Q: The target, an archaeal zinc ribbon domain-containing protein, has a methionine near the start of a helix, touched by two loops of a nanobody binder.

The target sequence is MAKANKKIKYEVLNIMAAIELKQEMDLKHISEVIKGAEYKPESFEGLIYRPPWSYAVVVLRKDGKAICTNVKSMEEVEKVFGGFIEELKRAGVLKERKTCPSCGAILEEEDLVCLECGYVFPPPK

The starting nanobody is QVQLQESGGGLVQPGGSLRLSCTASESILSLNAMGWYRQISGKERELVARIEIRSGRTDYSDSVKGRFTITRDNTKNTVYLQMNSLKRGDTAVYYCNAERLIFGFKAHIWGQGTQVTVSS

Modelled complex:
């Protein structure tokens, strides 16, 4: 008899690029509302997303960190992650946050200084 | 599939120097930052040095301040890490890293890594 299935270890994936969404993600819900997303936690601890226009594979963790693999350029990385973020926004699963007026980085509402470029927000009134 | 090409690693004695290079396959002017992380066997990657492309502002881990210097050459799409006064504890795989903002979220692109070994 074959042994029981084992979970695929996350560290065996070829990691080329990563992105941080800086929020917890409900992977089961996301798999239900985004086409191309699959979540089978008995087999793999992350959500797998395959954009329909690319051979890329995106793996999203519940802590909001994602990787993409099977990409050929930094331009493709940007298109893959950008498209995925657009799908998450359309599905209503990304929380609202402020942006840095100097560099555009996503920040928490309580941040007084942009961690990416050093812009200092005026004090709240 | 390699988007960042590292070079310059090798074997060096304690107190010696090495210079790492990382060349991007595309213009680095569109990047937020580039830098170097290292991974000691069995540990997670940690920041070594980072340079913001637009401003030139640098960040260093405390363990390398005063010994390592990151610089860039925008015309060659290359960043350099000058490593002086090397110690046995600097032995690691050094990974080039590029940062880009995608809809405001920070993305990291990684090189394949280059081994630095400090041993007598």
């Amino acid at each position: 008899m074959a042994k029981a299935n084992k979970k695929i270890k996350y560290e065996v994936l070829n990691i080329m690029a990563a992105i941080e969404l800086k929020q917890e993600m409900d992977l089961k819900h996301i798999s239900e509302v985004i086409k191309g997303a699959e979540y089978k936690p008995e087999s793999f601890e992350g959500l797998i997303y395959r954009p329909p226009w690319s051979y890329a594979v995106v793996v999203l963790r519940k802590d909001g960190k994602a990787i993409c693999t099977n990409v050929k350029s930094m331009e493709e990385v940007e298109k893959v992650f950008g498209g995925f973020i657009e799908e998450l926004k359309r599905a209503g699963v990304l929380k609202e946050r402020k942006t840095c007026p100097s560099c555009g980085a996503i920040l928490e509402e309580e941040d007084l200084v942009c961690l990416e470029c050093g812009y200092v927000f005026p004090p709240p009134k | 599939q390699v988007q960042l090409q590292e070079s310059g690693g090798g074997l060096v004695q304690p107190g010696g120097s090495l210079r790492l290079s990382c060349t991007a396959s595309e213009s680095i002017l569109s990047l937020n930052a580039m830098g170097w992380y290292r991974q000691i066997s069995g540990k997670e990657r940690e920041l070594v040095a980072r340079i913001e492309i637009r401003s030139g502002r640098t960040d260093y881990s405390d363990s390398v301040k005063g010994r390592f210097t990151i610089t860039r050459d925008n015309t060659k799409n290359t960043v350099y890490l000058q490593m002086n006064s090397l110690k046995r504890g600097d032995t690691a795989v050094y990974y080039c890293n590029a940062e880009r903002l995608i809809f405001g979220f920070k993305a990291h692109i990684w090189g394949q890594g280059t081994q630095v070994t400090v041993s007598s």

How do they meet?

A: That methionine, target Met74, lies against binder Glu26 in CDR1 and Ile109 in CDR3, numbering each chain sequentially rather than by an antibody scheme. Binder Ile102 and Phe105 cover a hydrophobic patch including target Ile19, Phe81 and Ile85, while the nearby backbone hydrogen-bonds to a target strand. All structures and binding verdicts here come from prediction, not measurement.

Q: What does E26D/R100K do to the binder's affinity for the target?

A: It raises predicted affinity, and this design becomes the running best. Binder Asp26 still touches target Met74 and gives up a hydrogen bond to Glu75's backbone, but no longer crowds that residue's negative charge. In CDR3, Lys100 keeps the salt bridge to target Glu78. Reduced repulsion may help, though neither change is isolated.

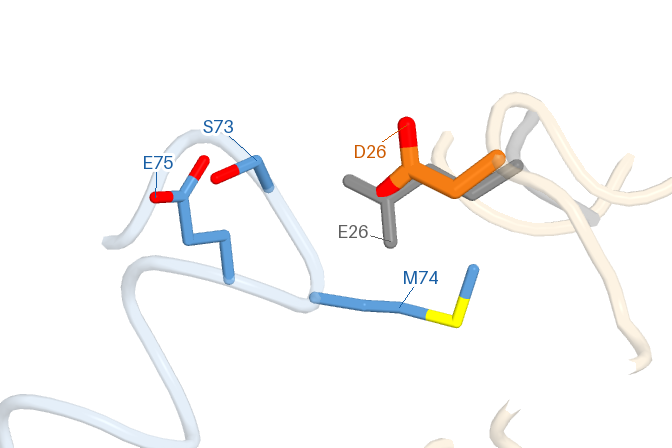
E26D beside target Ser73, Met74 and Glu75, with the old side chain gray, the new one orange and target residues blue. Throughout, dashed lines are the polar contacts of just the one model drawn; the discussion ignores those that don't recur across predictions.

Q: Is D26N/K106A harmful or helpful to the complex?

A: Harmful, by prediction, so the running best stands. Binder Asn26 trades contact with target Met74 for a hydrogen bond to Glu75. In CDR3, Ala106 only grazes the target, losing lysine's salt bridge to Glu116 and backbone hydrogen bond to Glu20. Those losses plausibly contribute.

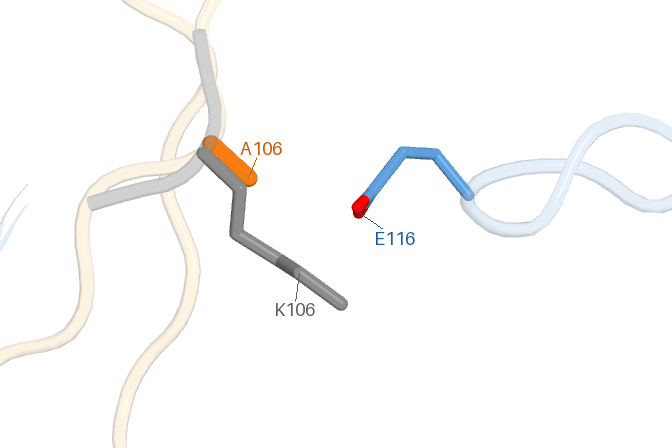
K106A beside target Glu116.

Q: What's the verdict on I102W/I109F?

A: Very unfavourable, with much weaker predicted binding. In the running best, Ile102 nestles against target Ile19, Glu78 and Phe81, and Ile109 against Met74 and Val77. Aromatic rings may be too bulky there, but the variant cannot be placed reliably, so its contacts are unknown.

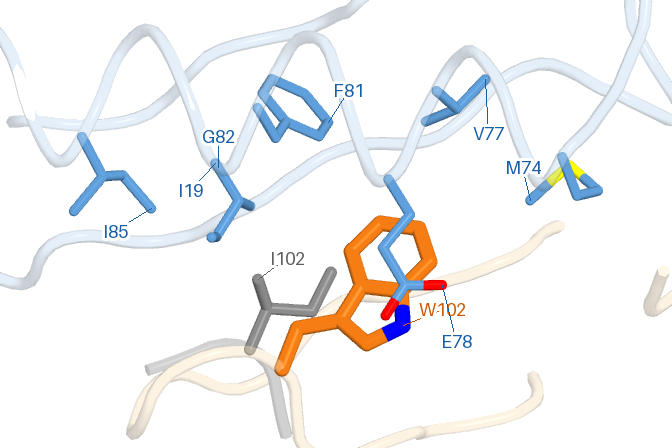
I102W among target residues including Ile19, Glu78 and Phe81.

Q: Is the F103Y/G104P variant a weaker or stronger partner?

A: Far weaker, it appears from the prediction, with no dependable binding position. Before these CDR3 changes, Phe103 rests on target Gly82, Ile85 and Glu86, and Gly104 makes a backbone hydrogen bond with target Ile106. Proline restricts the backbone and lacks an amide hydrogen, which could disrupt that pairing, although tyrosine may share the blame.

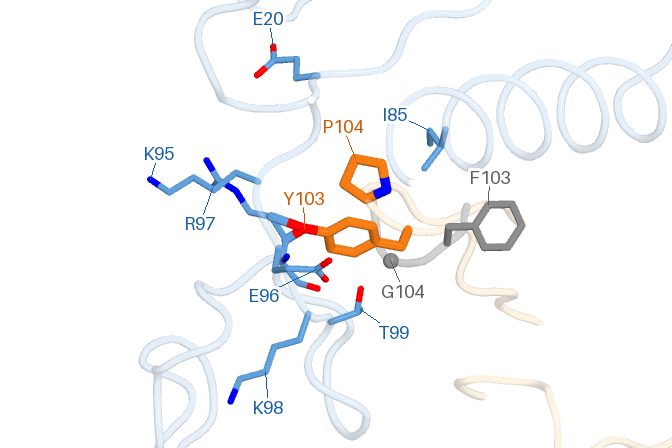
F103Y/G104P near target residues including Glu20, Ile85 and Arg97.

Q: If we make I102W alone, do we lose affinity?

A: Yes, predicted affinity falls sharply, and again no trustworthy complex emerges. Tryptophan is enough to do this without I109F, probably because it overfills isoleucine's space between target Ile19 and the helix.

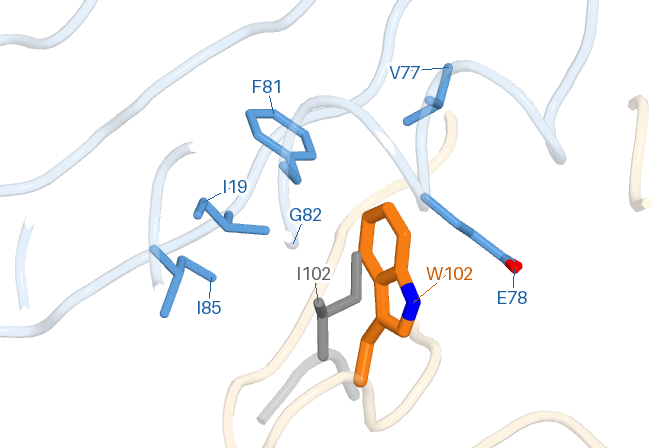
I102W with target Ile19, Val77, Glu78, Phe81, Gly82 and Ile85.

Q: What does G104F/I109L do to affinity?

A: It lowers predicted affinity, and the binder docks differently. Phe104 contacts target Arg61, Lys65 and Ile67 in place of glycine's pairing with Ile106. Binder Leu109 leaves target Met74 and Val77 and finds no lasting partner. Either change could drive the move, and neither is kept.

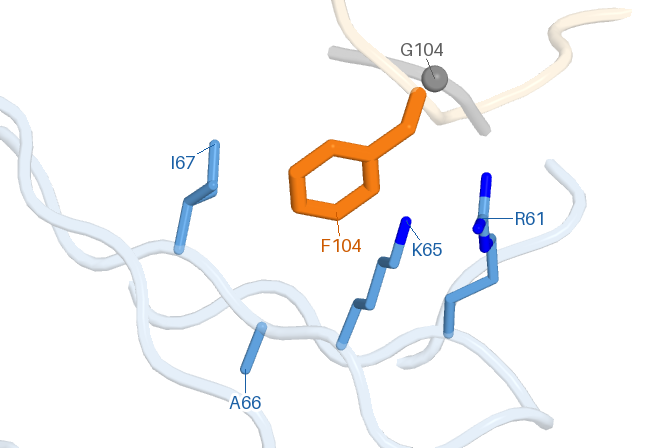
G104F near target Arg61, Lys65, Ala66 and Ile67, with the old binder laid onto the new pose.

Q: Is F103R harmful or helpful?

A: Helpful in the prediction, and it joins the running best. Binder Arg103 still lies along target Gly82 and Ile85 and adds a salt bridge to Glu86. Its long stem and charged tip seem to suit this partly hydrophobic, partly acidic surface, even though binder Ile102 loses contact with target Ile19, and binder Phe105 with target Leu94.

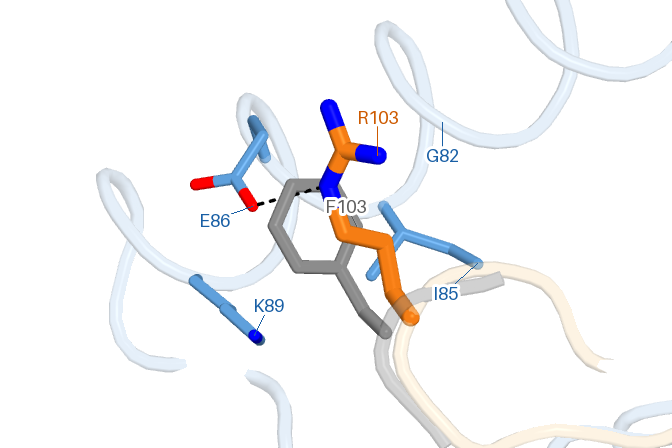
F103R beside target Gly82, Ile85, Glu86 and Lys89.

Q: What's the verdict on L101V/G104L?

A: Strongly unfavourable, with far weaker computed binding and no reliable arrangement. In the running best, CDR3's Leu101 touches target Ala105 and Glu116, and Gly104 pairs with target Ile106. The loop may need glycine's smallness or flexibility, but valine's effect cannot be separated out.

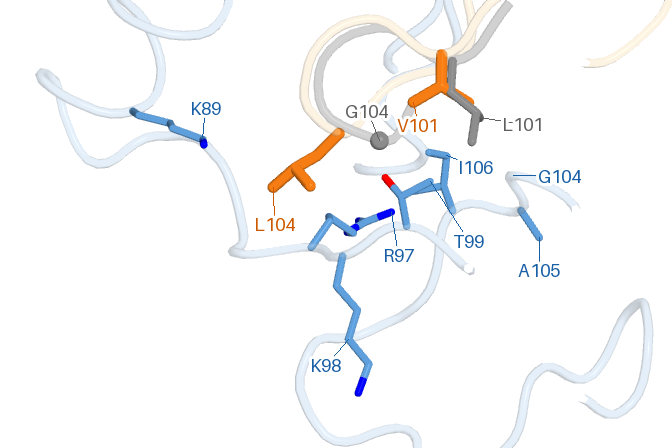
L101V/G104L near target residues including Arg97, Ala105 and Ile106.

Q: Is the L101F/H108L variant a weaker or stronger partner?

A: Stronger, the prediction suggests, and both changes carry forward. Binder Phe101 touches the same target Ala105 and Glu116, while Leu108, also in CDR3, keeps the backbone hydrogen bond to target Ala18. Elsewhere, binder Gln3 and Ser25 gain hydrogen bonds to the backbones of target Met16 and Met74, respectively. The unchanged local contacts don't explain the gain.

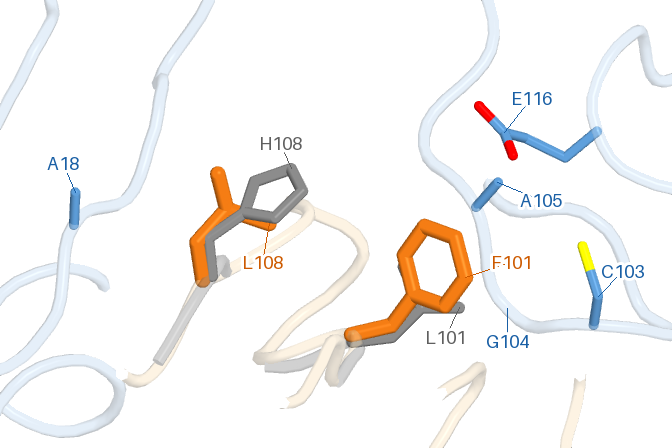
L101F/H108L near target residues including Ala18, Ala105 and Glu116.

Q: If we make D26E/G104Y, do we lose affinity?

A: Yes, expected affinity drops steeply, and the binder's placement becomes uncertain. In the running best, Asp26 now hydrogen-bonds to the backbone of target Met74 and Glu75. A longer glutamate might spoil that fit, while tyrosine might disturb the binder's pairing with target Ile106.

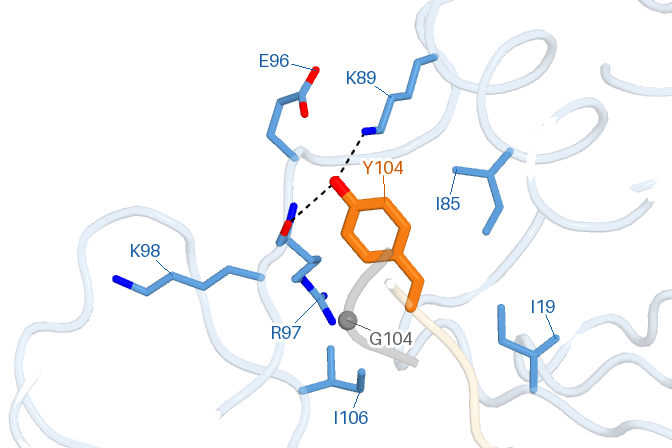
G104Y near target residues including Ile85, Arg97 and Ile106.

Q: What does D26E/R103F do to affinity?

A: It greatly lowers predicted affinity, leaving no credible pose. Phenylalanine cannot form arginine's salt bridge with target Glu86, and glutamate may fit the start of the helix less well. Yet both residues occur in the starting design, which does dock, so the contacts don't fully explain so large a loss.

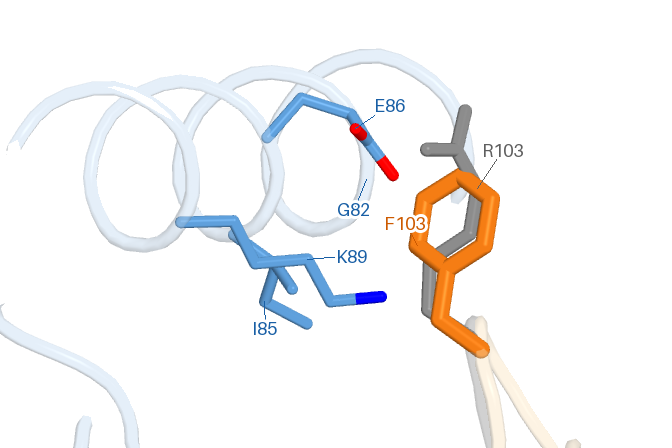
R103F beside target Gly82, Ile85, Glu86 and Lys89, with the variant laid onto the earlier design's pose.

Q: Is F101Y/A107T harmful or helpful to the complex?

A: Very harmful, as modelled. Binder Tyr101 keeps target Ala105 and hydrogen-bonds to Glu116. In CDR3, Thr107 reaches target Phe81 as well as alanine's partner, Ile19. Meanwhile, binder Ala24 and Ser25 lose their hold around target Ser73 and Met74. Added bulk may shift the binder, or the hydroxyls may be costly to bury.

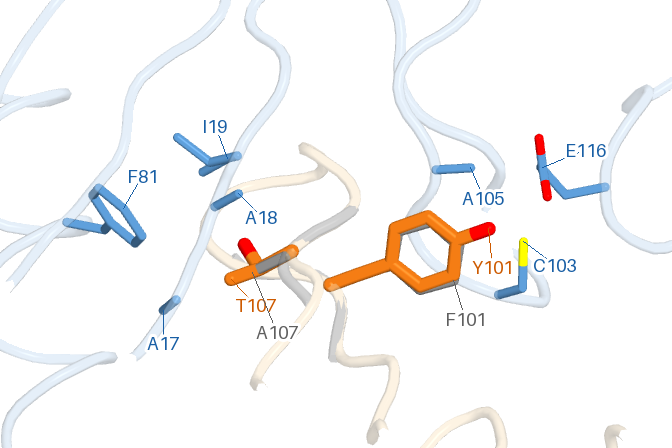
F101Y/A107T near target residues including Ile19, Phe81, Ala105 and Glu116.

Q: What's the verdict on I102V?

A: Highly unfavourable: predicted binding is much weaker, with no well-defined complex. Binder Ile102 sits against target Val77, Glu78 and Phe81, and valine is just one carbon smaller. Since tryptophan also fares badly, this spot appears to demand a close match in size and shape.

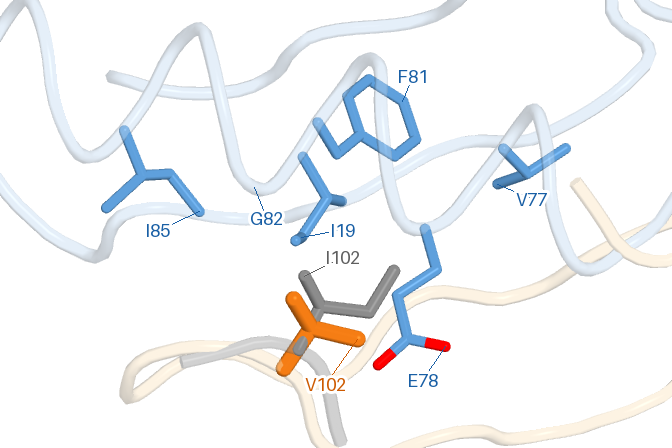
I102V near target residues including Val77, Glu78 and Phe81, with the variant laid onto the earlier design's pose.

Q: Is the L31F/F101L variant a weaker or stronger partner?

A: Weaker, according to the prediction. In CDR1, Phe31 touches target Met74 just as leucine does. Binder Leu101 keeps target Ala105 but loses Glu116. Binder Lys100 gains contact with Met74, while Gln3 lets go of target Met16 and Ser73. This fits a preference for Phe101 without isolating it.

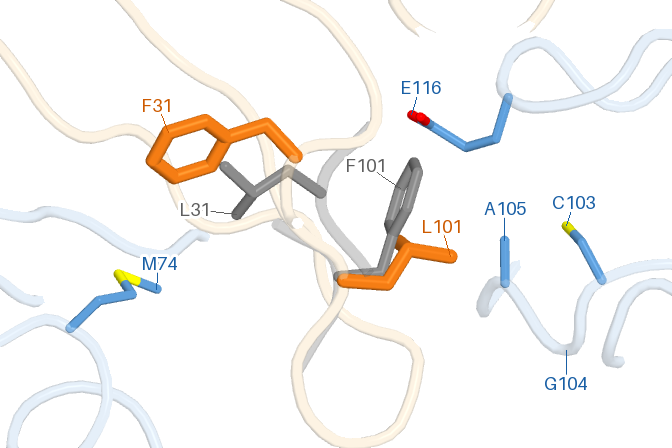
L31F/F101L near target residues including Met74, Ala105 and Glu116.

Q: If we make D26N alone, do we lose affinity?

A: Yes, predicted affinity falls. Binder Asn26 makes no persistent contact, forfeiting aspartate's hydrogen bonds to the backbone of target Met74 and Glu75. Binder Gln3 also loses target Met16, and Ala24 loses Met74. Free backbone amides at the start of a helix often welcome a negative charge, which may outweigh repulsion from Glu75.

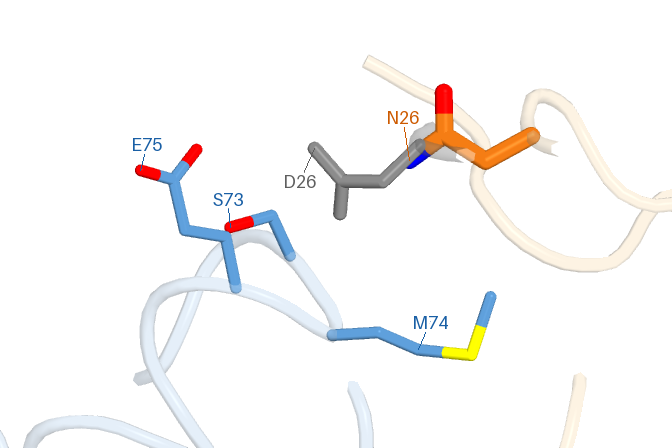
D26N beside target Ser73, Met74 and Glu75.

Q: Which design is best overall?

A: The one carrying E26D/R100K/L101F/F103R/H108L. It is predicted to bind far better than the start, with a confidently modelled interface.

Its sequence is QVQLQESGGGLVQPGGSLRLSCTASDSILSLNAMGWYRQISGKERELVARIEIRSGRTDYSDSVKGRFTITRDNTKNTVYLQMNSLKRGDTAVYYCNAEKFIRGFKALIWGQGTQVTVSS

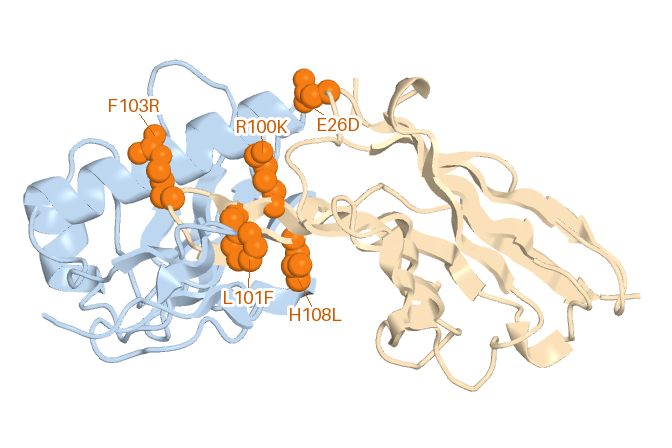
The whole final complex, with the target pale blue, the binder pale orange and side chains that differ from the start as orange spheres.

Q: What does this target want from a binder?

A: The predictions favor backbone pairing from binder Gly104, Leu108 and Trp110 to target Ile106, Ala18 and Met16, around a hydrophobic core of binder Ile102, Phe105, Ala107 and Ile109. Phe101 covers target Ala105 alongside. Positive side chains at binder positions 100, 103 and 106 meet target Glu78, Glu86 and Glu116, and a short, acidic Asp26 suits the start of the target helix.

The clearest evidence, from single changes, favors Arg103 and argues against resizing Ile102 or neutralizing Asp26. With less certainty, since these changes come in pairs, the predictions also favor keeping Gly104 and Lys106 and avoiding hydroxyl-bearing replacements at positions 101 and 107 together.